The target is a cytoplasmic protein from Desulfobacterales, or possibly one domain of it.

Target sequence: MTANNDQDDIVIIPHNKLKPETLQALIEDFVGREGSDYGKVKFSFEEKMQQVRRKLRSGRAMITFDQKSQTCNIVSENDPRVKAALNPGK

Starting nanobody (VHH), numbered sequentially along the chain: QVQLQESGGGLVQAGGSLKLSCTASGLTSHNNIMGWFRQIARKKREFVASIFSVIGFTNYLDSVKGRFIISRDDAKNTLYLQMNSLKPEDTAVYYCAATRLGTGFNDADQVSYWGQGTQVTVSS

Folding the sequences together gives this model.
């Protein structure tokens, strides 16, 4: 699967194209940046890691690469940039 | 513990070619974004080229497009920069660079790891 989209500069990376240790490091960096617990329930670092893994496996989250900034991120499937990348307009 | 080691710099006549190499240790570079920056005199290090081989992405500074080719050999954990049609304005110290995926690579301030640099001098 090629996720090249010149119009939006966002490419989606299938999570299974990253080696396990690289995927782990990306998720760790993401969870470390997102320090807040949602709602009133406090989750451990490992629990947050597993939540992200489940979202990636189910397709509720995606790994993105921004070609202009050359930055990877993890975003919701509902992110407008993800939707544009998956269904590029003319 | 992460080390980037450049080689291949030197003196070359205008119109000539050089191939720079960068060997990475302490880092699994095939899934990181790697690339080259250069420093001309005392100016800020400027982006030259980058590669993210997982998705087949390469990017180049406009003034080197078509002359420089970045590539990677995963088996050797080695990054290359083939520099063709060299001009005197390409004279600089060339730095191998690598970054974590979440921090970006288009500005020197974003780079996580640097090599020590290798001098390229292009005589007219």
């Amino acid at each position: 699967m090629t996720a090249n989209n010149d119009q939006d500069d966002i490419v989606i990376i299938p999570h299974n194209k990253l080696k396990p240790e690289t995927l782990q490091a990306l998720i760790e960096d993401f969870v470390g940046r997102e320090g807040s617990d949602y709602g009133k329930v406090k989750f451990s670092f490992e629990e947050k890691m597993q939540q992200v893994r489940r979202k990636l496996r189910s397709g509720r989250a995606m790994i993105t690469f921004d070609q202009k900034s050359q930055t990877c991120n993890i975003v919701s499937e509902n992110d407008p940039r993800v939707k544009a990348a998956l269904n590029p307009g003319k | 513990q992460v080390q980037l080691q450049e080689s291949g710099g030197g003196l070359v006549q205008a119109g000539g070619s050089l191939k720079l190499s960068c060997t990475a240790s302490g880092l699994t570079s095939h899934n990181n974004i790697m690339g080259w920056f250069r420093q001309i005199a005392r100016k800020k290090r400027e982006f030259v080229a980058s590669i993210f081989s997982v998705i087949g992405f390469t990017n180049y500074l406009d003034s080197v497009k078509g002359r420089f080719i970045i590539s990677r050999d995963d088996a050797k954990n080695t990054l290359y920069l083939q520099m063709n049609s060299l001009k005197p304005e390409d004279t600089a110290v060339y730095y191998c660079a690598a970054t974590r995926l979440g921090t970006g690579f288009n500005d020197a301030d974003q780079v996580s790891y640097w090599g020590q640099g290798t001098q390229v001098t292009v005589s007219s």

All structures and outcomes here come from a prediction model, so real binding may differ.

The first step, T99S in the binder's CDR3, is computed to be favorable. Neither the threonine nor the serine keeps a steady contact with the target, so the contacts do not explain the gain. Losing a methyl group may change how the base of the loop settles, but that is a guess. The variant becomes the template, the best design so far and the one on which the next replacement is made.

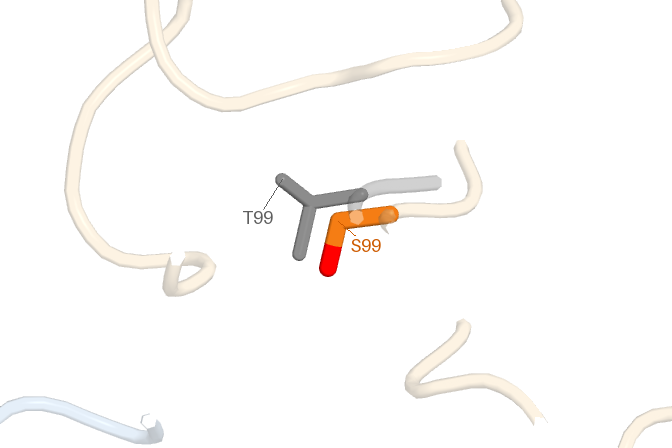
T99S in close-up with no target residue near enough to draw, in a scheme where the old side chain is gray, the new one orange and target residues blue. Only one of the repeated predictions is pictured each time, with dashes for its possible hydrogen bonds; a bond that most other predictions lack is treated as absent in the text.

With N106F, also in CDR3, computed binding goes down. The asparagine hydrogen bonds to the target's K68 backbone and to Q70, and it rests against Q70 as well. Phenylalanine has no polar group to make those bonds, and its ring only grazes Q70. This polar loop and strand of the target seem to offer little to a hydrophobic side chain at position 106. The template keeps N106.

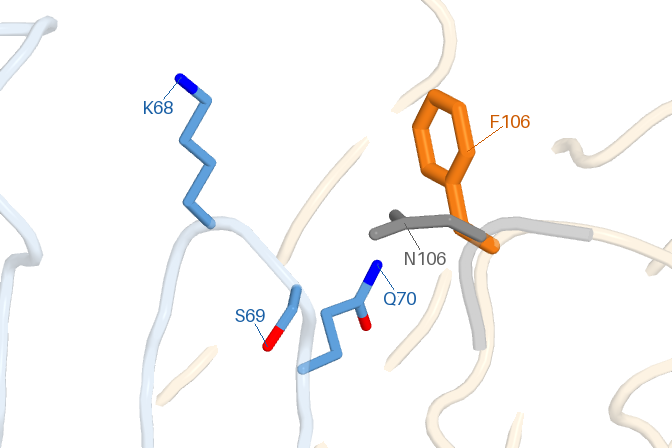
N106F beside the target's K68, S69 and Q70.

G102L, in CDR3, leaves computed binding about the same. The glycine makes only glancing contact with the target's R33, T71 and C72, whereas leucine lies against L26, D29 and F30 on a target helix. Elsewhere, binder H30 picks up contact with target T22, and binder N106 with target S69. Leucine is a reasonable chemical match for the target's L26 and F30, yet the added packing brings no net gain in this template, and the contacts do not say why. The replacement is not carried forward.

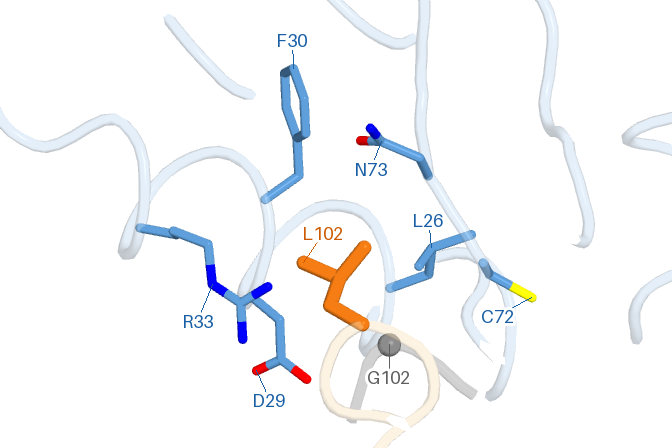
G102L with target residues L26, D29, F30, R33, C72 and N73.

The next step combines T28I in CDR1, I55L in CDR2 and N106Q in CDR3, and it scores far below the template. The model cannot place this variant on the target with confidence, so only the old contacts can be read. In the template, binder T28 has no steady partner, I55 sits on the target's hydrophobic strand residues V11, I13 and F65, and N106 bonds to target K68 and Q70. Moving the branch point at 55 or lengthening the amide at 106 could each spoil a close fit, but the loss cannot be assigned to any one replacement. All three are dropped.

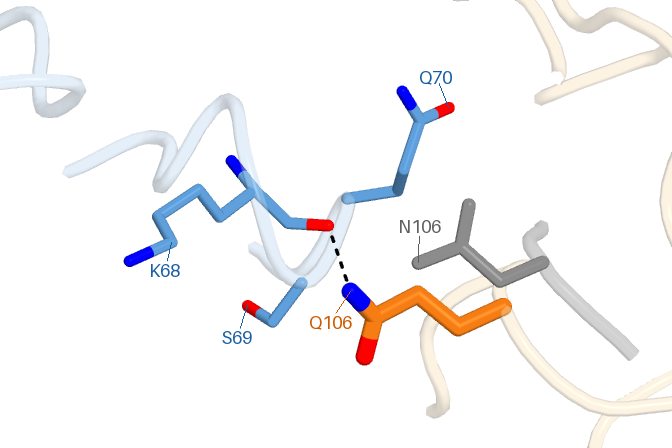
N106Q, one of this step's replacements, near the target's K68, S69 and Q70.

Together, I55L in CDR2 and L101I and G104D in CDR3 are predicted to destabilize the complex severely. Again there is no reliable bound structure. The template's L101 lies against target C72 and forms a backbone-to-backbone hydrogen bond with it, while G104 skims target S69, Q70 and T71. A beta-branched isoleucine might disturb that backbone pairing, and an aspartate puts bulk and charge where there was no side chain. I55L is shared with the previous step, which makes it a suspect, but it is not tested alone. The template is unchanged.

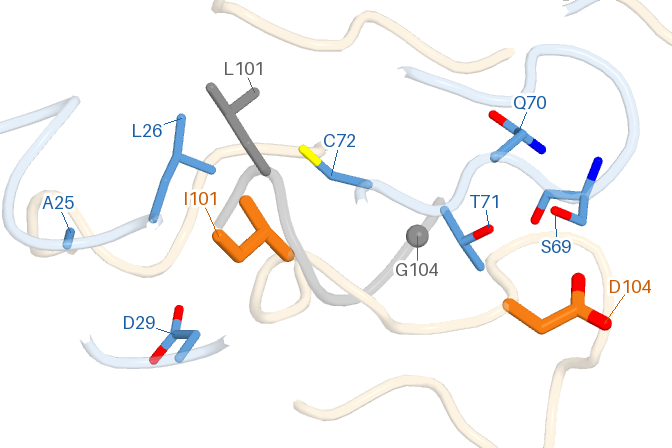
L101I and G104D among target residues A25, L26, D29, S69, Q70, T71 and C72.

F57I, in CDR2, comes out level with the template in the prediction. The phenylalanine covers the target's F65, Q67 and Q70. Isoleucine keeps F65 and Q67 and trades Q70 for V11, while binder H30 gains contact with target T22 and A25, and binder V54 with target T22. An aromatic ring appears not to be essential here, since a smaller hydrophobic side chain can also lie on target F65. With nothing gained overall, F57 stays.

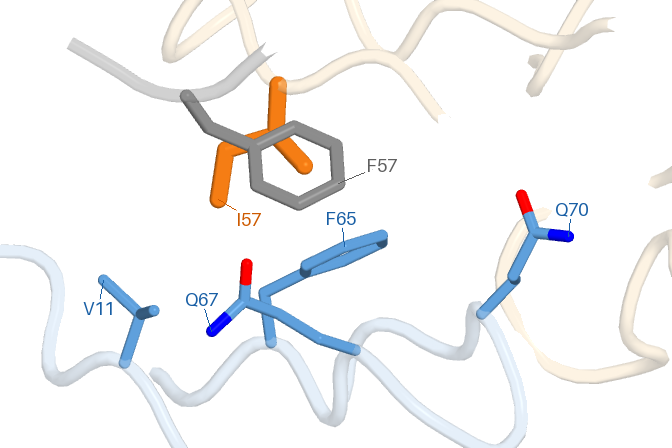
F57I with the target's V11, F65, Q67 and Q70.

Replacing another CDR2 residue, N59R, makes no appreciable difference to computed binding. The asparagine only brushes target Q70, and the longer arginine reaches the backbone of target K68 and hydrogen bonds to it. The cost of ordering a flexible side chain, close to a lysine of the same charge, may cancel what the bond provides. The template retains N59.

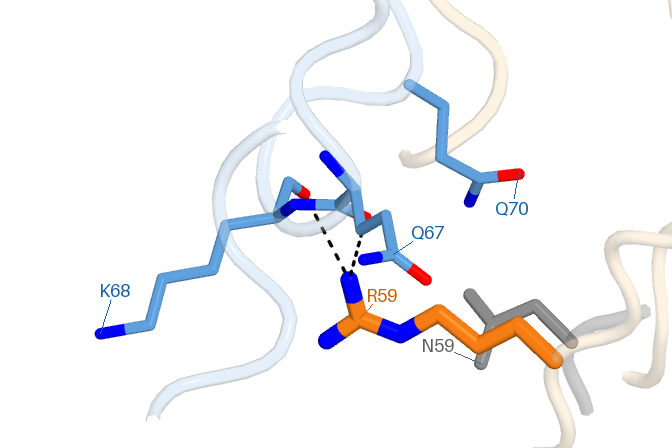
N59R next to target residues Q67, K68 and Q70.

Computed binding goes up with V54L in CDR2. The valine rests on target K17 and makes a backbone hydrogen bond to it. Leucine still rests on K17, though the bond is no longer seen. Other contacts shift as well: binder T28 meets target K19, binder N31 meets target L18, and the backbone of binder G102 bonds to target R33, while binder F52 loses touch with target C72. The longer side chain may suit the aliphatic part of the lysine, or the gain may come from a small resettling of all three binder loops. This variant is the new template.

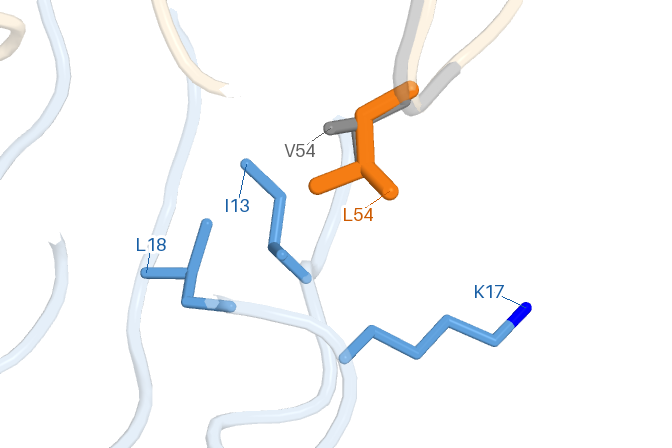
V54L alongside the target's I13, K17 and L18.

H30D, in CDR1, is computed to be neutral. The histidine has no steady target contact in this template, and the aspartate comes just within reach of target K19. A negative charge near a lysine could help in principle, but no salt bridge forms, and so slight a contact probably adds little. H30 remains in the template.

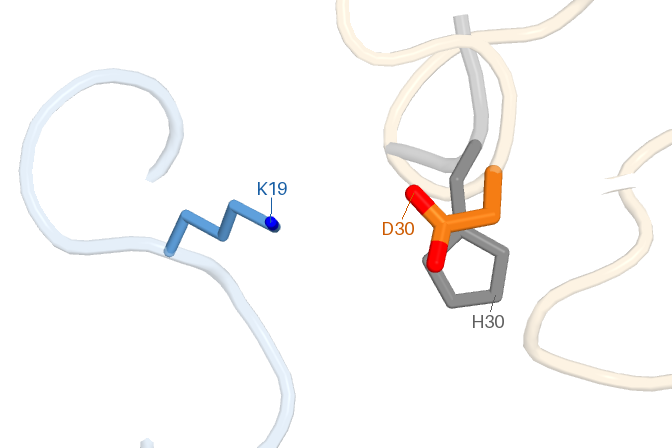
H30D and the target's K19.

N106S, in CDR3, comes out behind in the prediction. Serine is polar, but it makes neither of the asparagine's hydrogen bonds, to the target's K68 backbone and to Q70, and it has only fleeting contact with target S69 and Q70. Taken with N106F, this suggests that the site needs both polarity and enough reach, which the asparagine amide supplies. The replacement is discarded.

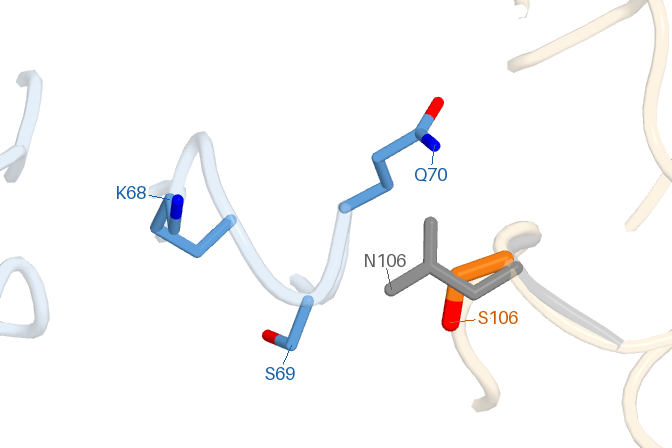
N106S with target residues K68, S69 and Q70.

The CDR3 replacement F105K is computed to be strongly unfavorable. The phenylalanine lies against target Q70, and with lysine in its place the model finds no dependable binding position. A flexible, charged chain is a poor substitute for a flat hydrophobic ring. The size of the loss hints that the ring may also hold CDR3 in shape, although the contacts alone do not show this. The template keeps F105.

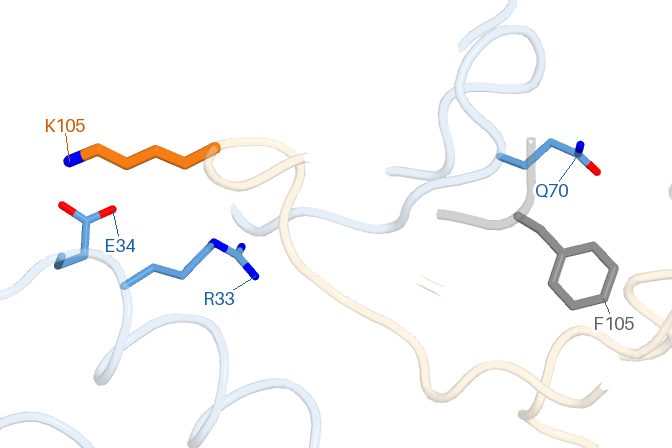
F105K laid onto the template's pose, with the target's R33, E34 and Q70.

F52L, in CDR2, scores below the template. The phenylalanine spans the target's I13 and F65, whereas leucine reaches only F65. The change also spreads to CDR3, where binder L101 loses target L18 and T22, and the backbone bond from binder G102 to target R33 disappears. Leucine is probably too small to fill this hydrophobic space and support the neighboring contacts. F52 is retained.

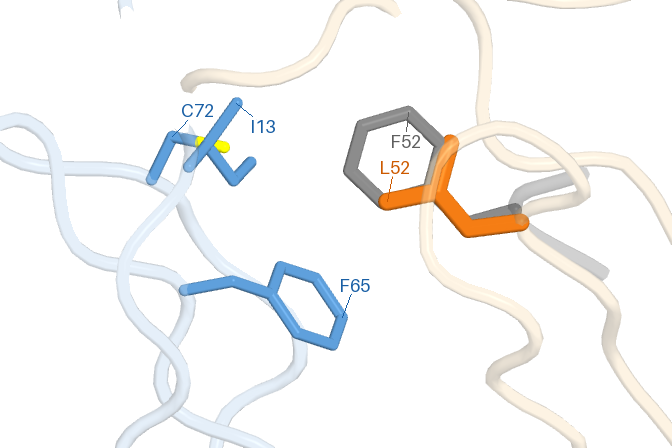
F52L against target residues I13, F65 and C72.

For R100H in CDR3, computed binding goes down. The arginine forms a salt bridge with D29 on the target helix. Histidine, shorter and mostly uncharged at neutral pH, makes no steady contact at all, and binder N31 and L101 both lose target L18. The missing charge pair is the most likely cause, and R100 stays in the template.

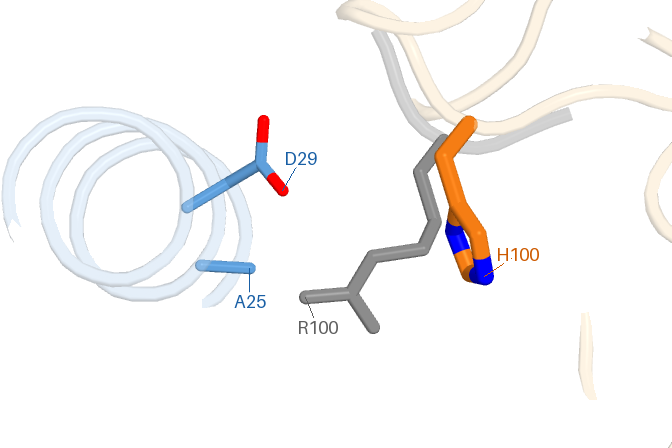
R100H near the target's A25 and D29.

L101R, at the neighboring position, falls far behind in the prediction. The leucine nestles against target L18, T22 and C72 and pairs its backbone with that of C72. Arginine gives up all of these, lying instead on target A25 and D29 and forming a salt bridge with D29. CDR1 loosens too: binder T28 loses target K19, and binder N31 loses target L18 and its hydrogen bond to the K19 backbone. A new salt bridge apparently cannot pay for lost hydrophobic packing and backbone pairing, particularly with a partner that binder R100 already uses in the template. L101 is kept.

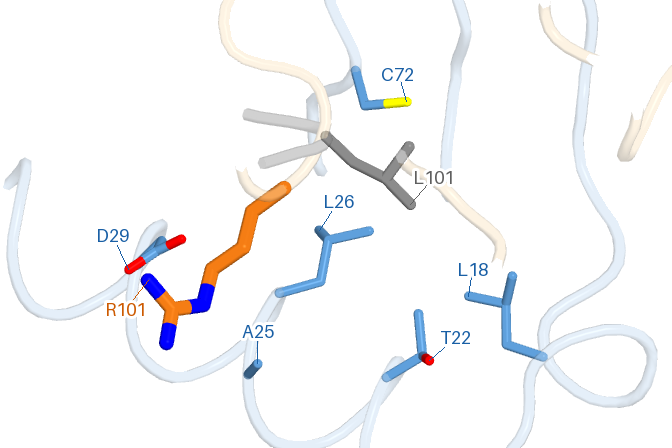
L101R among target residues L18, T22, A25, L26, D29 and C72.

N32G in CDR1, made along with T103I and F105Y in CDR3, sends computed binding sharply down. No trustworthy complex is modelled for this variant. In the template, binder N32 and T103 only graze target T22 and T71 respectively, and binder F105 rests on target Q70. Glycine could loosen CDR1, isoleucine removes a hydroxyl at 103, and tyrosine adds one at 105. The result is consistent with position 105 being sensitive, as F105K suggests, but the three effects cannot be separated. None is adopted.

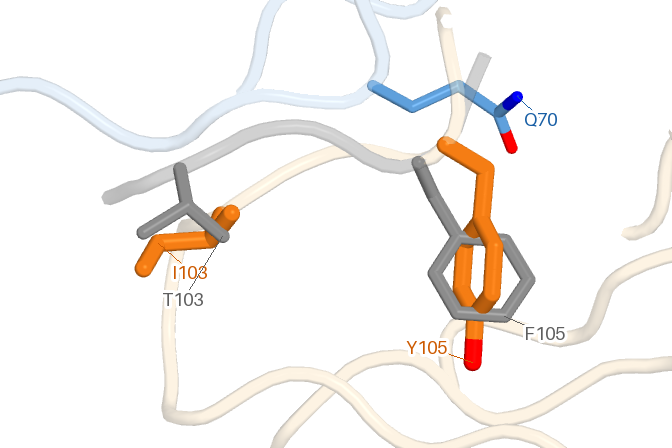
F105Y and T103I laid onto the template's pose, with the target's Q70.

F52W, in CDR2, is predicted to destabilize the complex. Tryptophan keeps the phenylalanine's contacts with target I13 and F65 and adds C72. However, binder I55 comes off target V11, binder T28 off target K19, and binder N31 off target L18. The larger ring may fit only by displacing its neighbors. Since both leucine and tryptophan score below it, phenylalanine looks like the best size match of the three, and it stays.

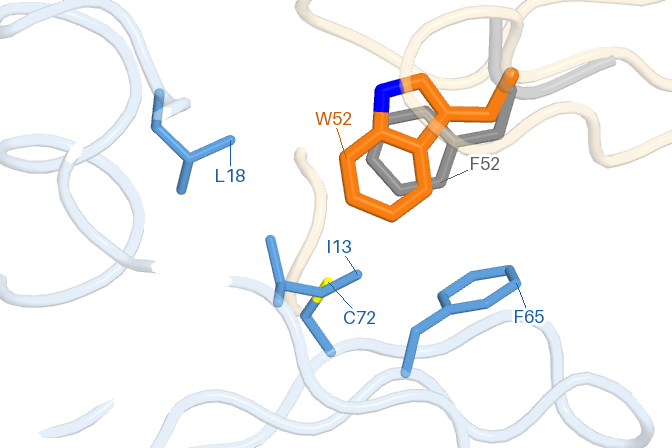
F52W with the target's I13, L18, F65 and C72.

A step joining H30D in CDR1 with G102L and S112D in CDR3 is predicted to stabilize the complex. Where the histidine had no steady partner, D30 lies against target K19 and T22 and hydrogen bonds to the K19 backbone and to T22. L102 gives up the glycine's backbone bond to target R33 and settles between the target's helix and strand, touching L26, D29, F30, R33, C72 and N73. Position 112 has no steady target contact before or after.

Around these sites, binder F52 regains target C72, binder L54 makes a backbone bond to target K17, and binder R100 moves close to the like charge of target R33. Binder T28 loses target K19, and binder N31 loses target L18 and its bond to the K19 backbone. H30D and G102L were each neutral alone, the latter in a template without L54, and S112D has no separate test. The replacements may reinforce one another, but the credit belongs to the set. All three enter the template.

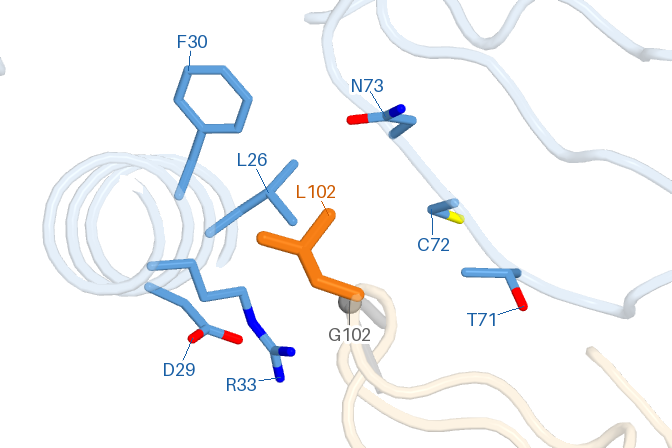
G102L, one of this step's replacements, with target residues L26, D29, F30, R33, T71, C72 and N73.

L102S, in CDR3, is computed to be unfavorable. Serine touches and hydrogen bonds to target D29 but leaves the rest of the leucine's site uncovered. Binder F52 loses target C72 and binder L54 loses target L18. In return, binder N106 recovers its bonds to target K68 and Q70, binder I33 meets target Q70, and binder R100 moves away from target R33. These gains do not make up the difference, which suggests that in this template hydrophobic bulk at 102 is worth more than a small polar group. L102 stays.

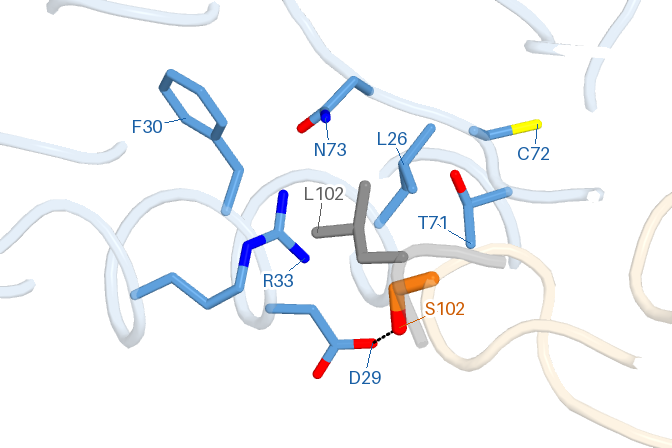
L102S with the target's L26, D29, F30, R33, T71, C72 and N73.

The best design overall carries H30D, V54L, T99S, G102L and S112D. It scores far above the starting nanobody in the prediction, and its interface is modelled with confidence.

Final sequence: QVQLQESGGGLVQAGGSLKLSCTASGLTSDNNIMGWFRQIARKKREFVASIFSLIGFTNYLDSVKGRFIISRDDAKNTLYLQMNSLKPEDTAVYYCAASRLLTGFNDADQVDYWGQGTQVTVSS

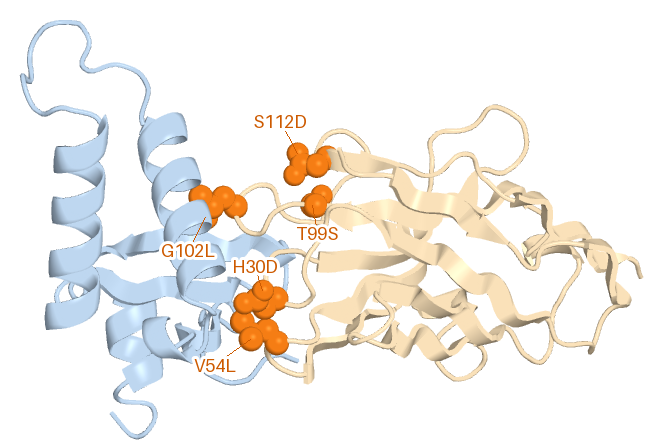
The whole final complex, with the target in pale blue, the binder in pale orange and the side chains that differ from the start as orange spheres.

The predictions favor a binder that covers two neighboring hydrophobic areas of this target. CDR2 takes the strand surface of target V11, I13 and F65, with phenylalanine at 52, isoleucine at 55 and either phenylalanine or isoleucine at 57, while leucine at 54 lies on target K17 and L18. CDR3 takes the space between the target's L26 and F30 and its C72 strand. Here the model prefers leucine at 101, with its backbone paired to C72, and leucine over serine at 102, though leucine was no better than glycine in an earlier template. Phenylalanine at 105 covers target Q70.

Around this core, the predictions favor arginine at 100 for the salt bridge to target D29, asparagine at 106 beside target K68 to Q70, and serine over threonine at 99. Aspartate at 30, bonding to target K19 and T22, and aspartate at 112 are supported only as part of a combination. The changes to avoid, by the same predictions, are a positive charge at 101 or 105, a smaller or larger side chain at 52, a short or aromatic one at 106, and loss of the arginine at 100. A new hydrogen bond or salt bridge is not expected to help when it comes at the cost of hydrophobic packing.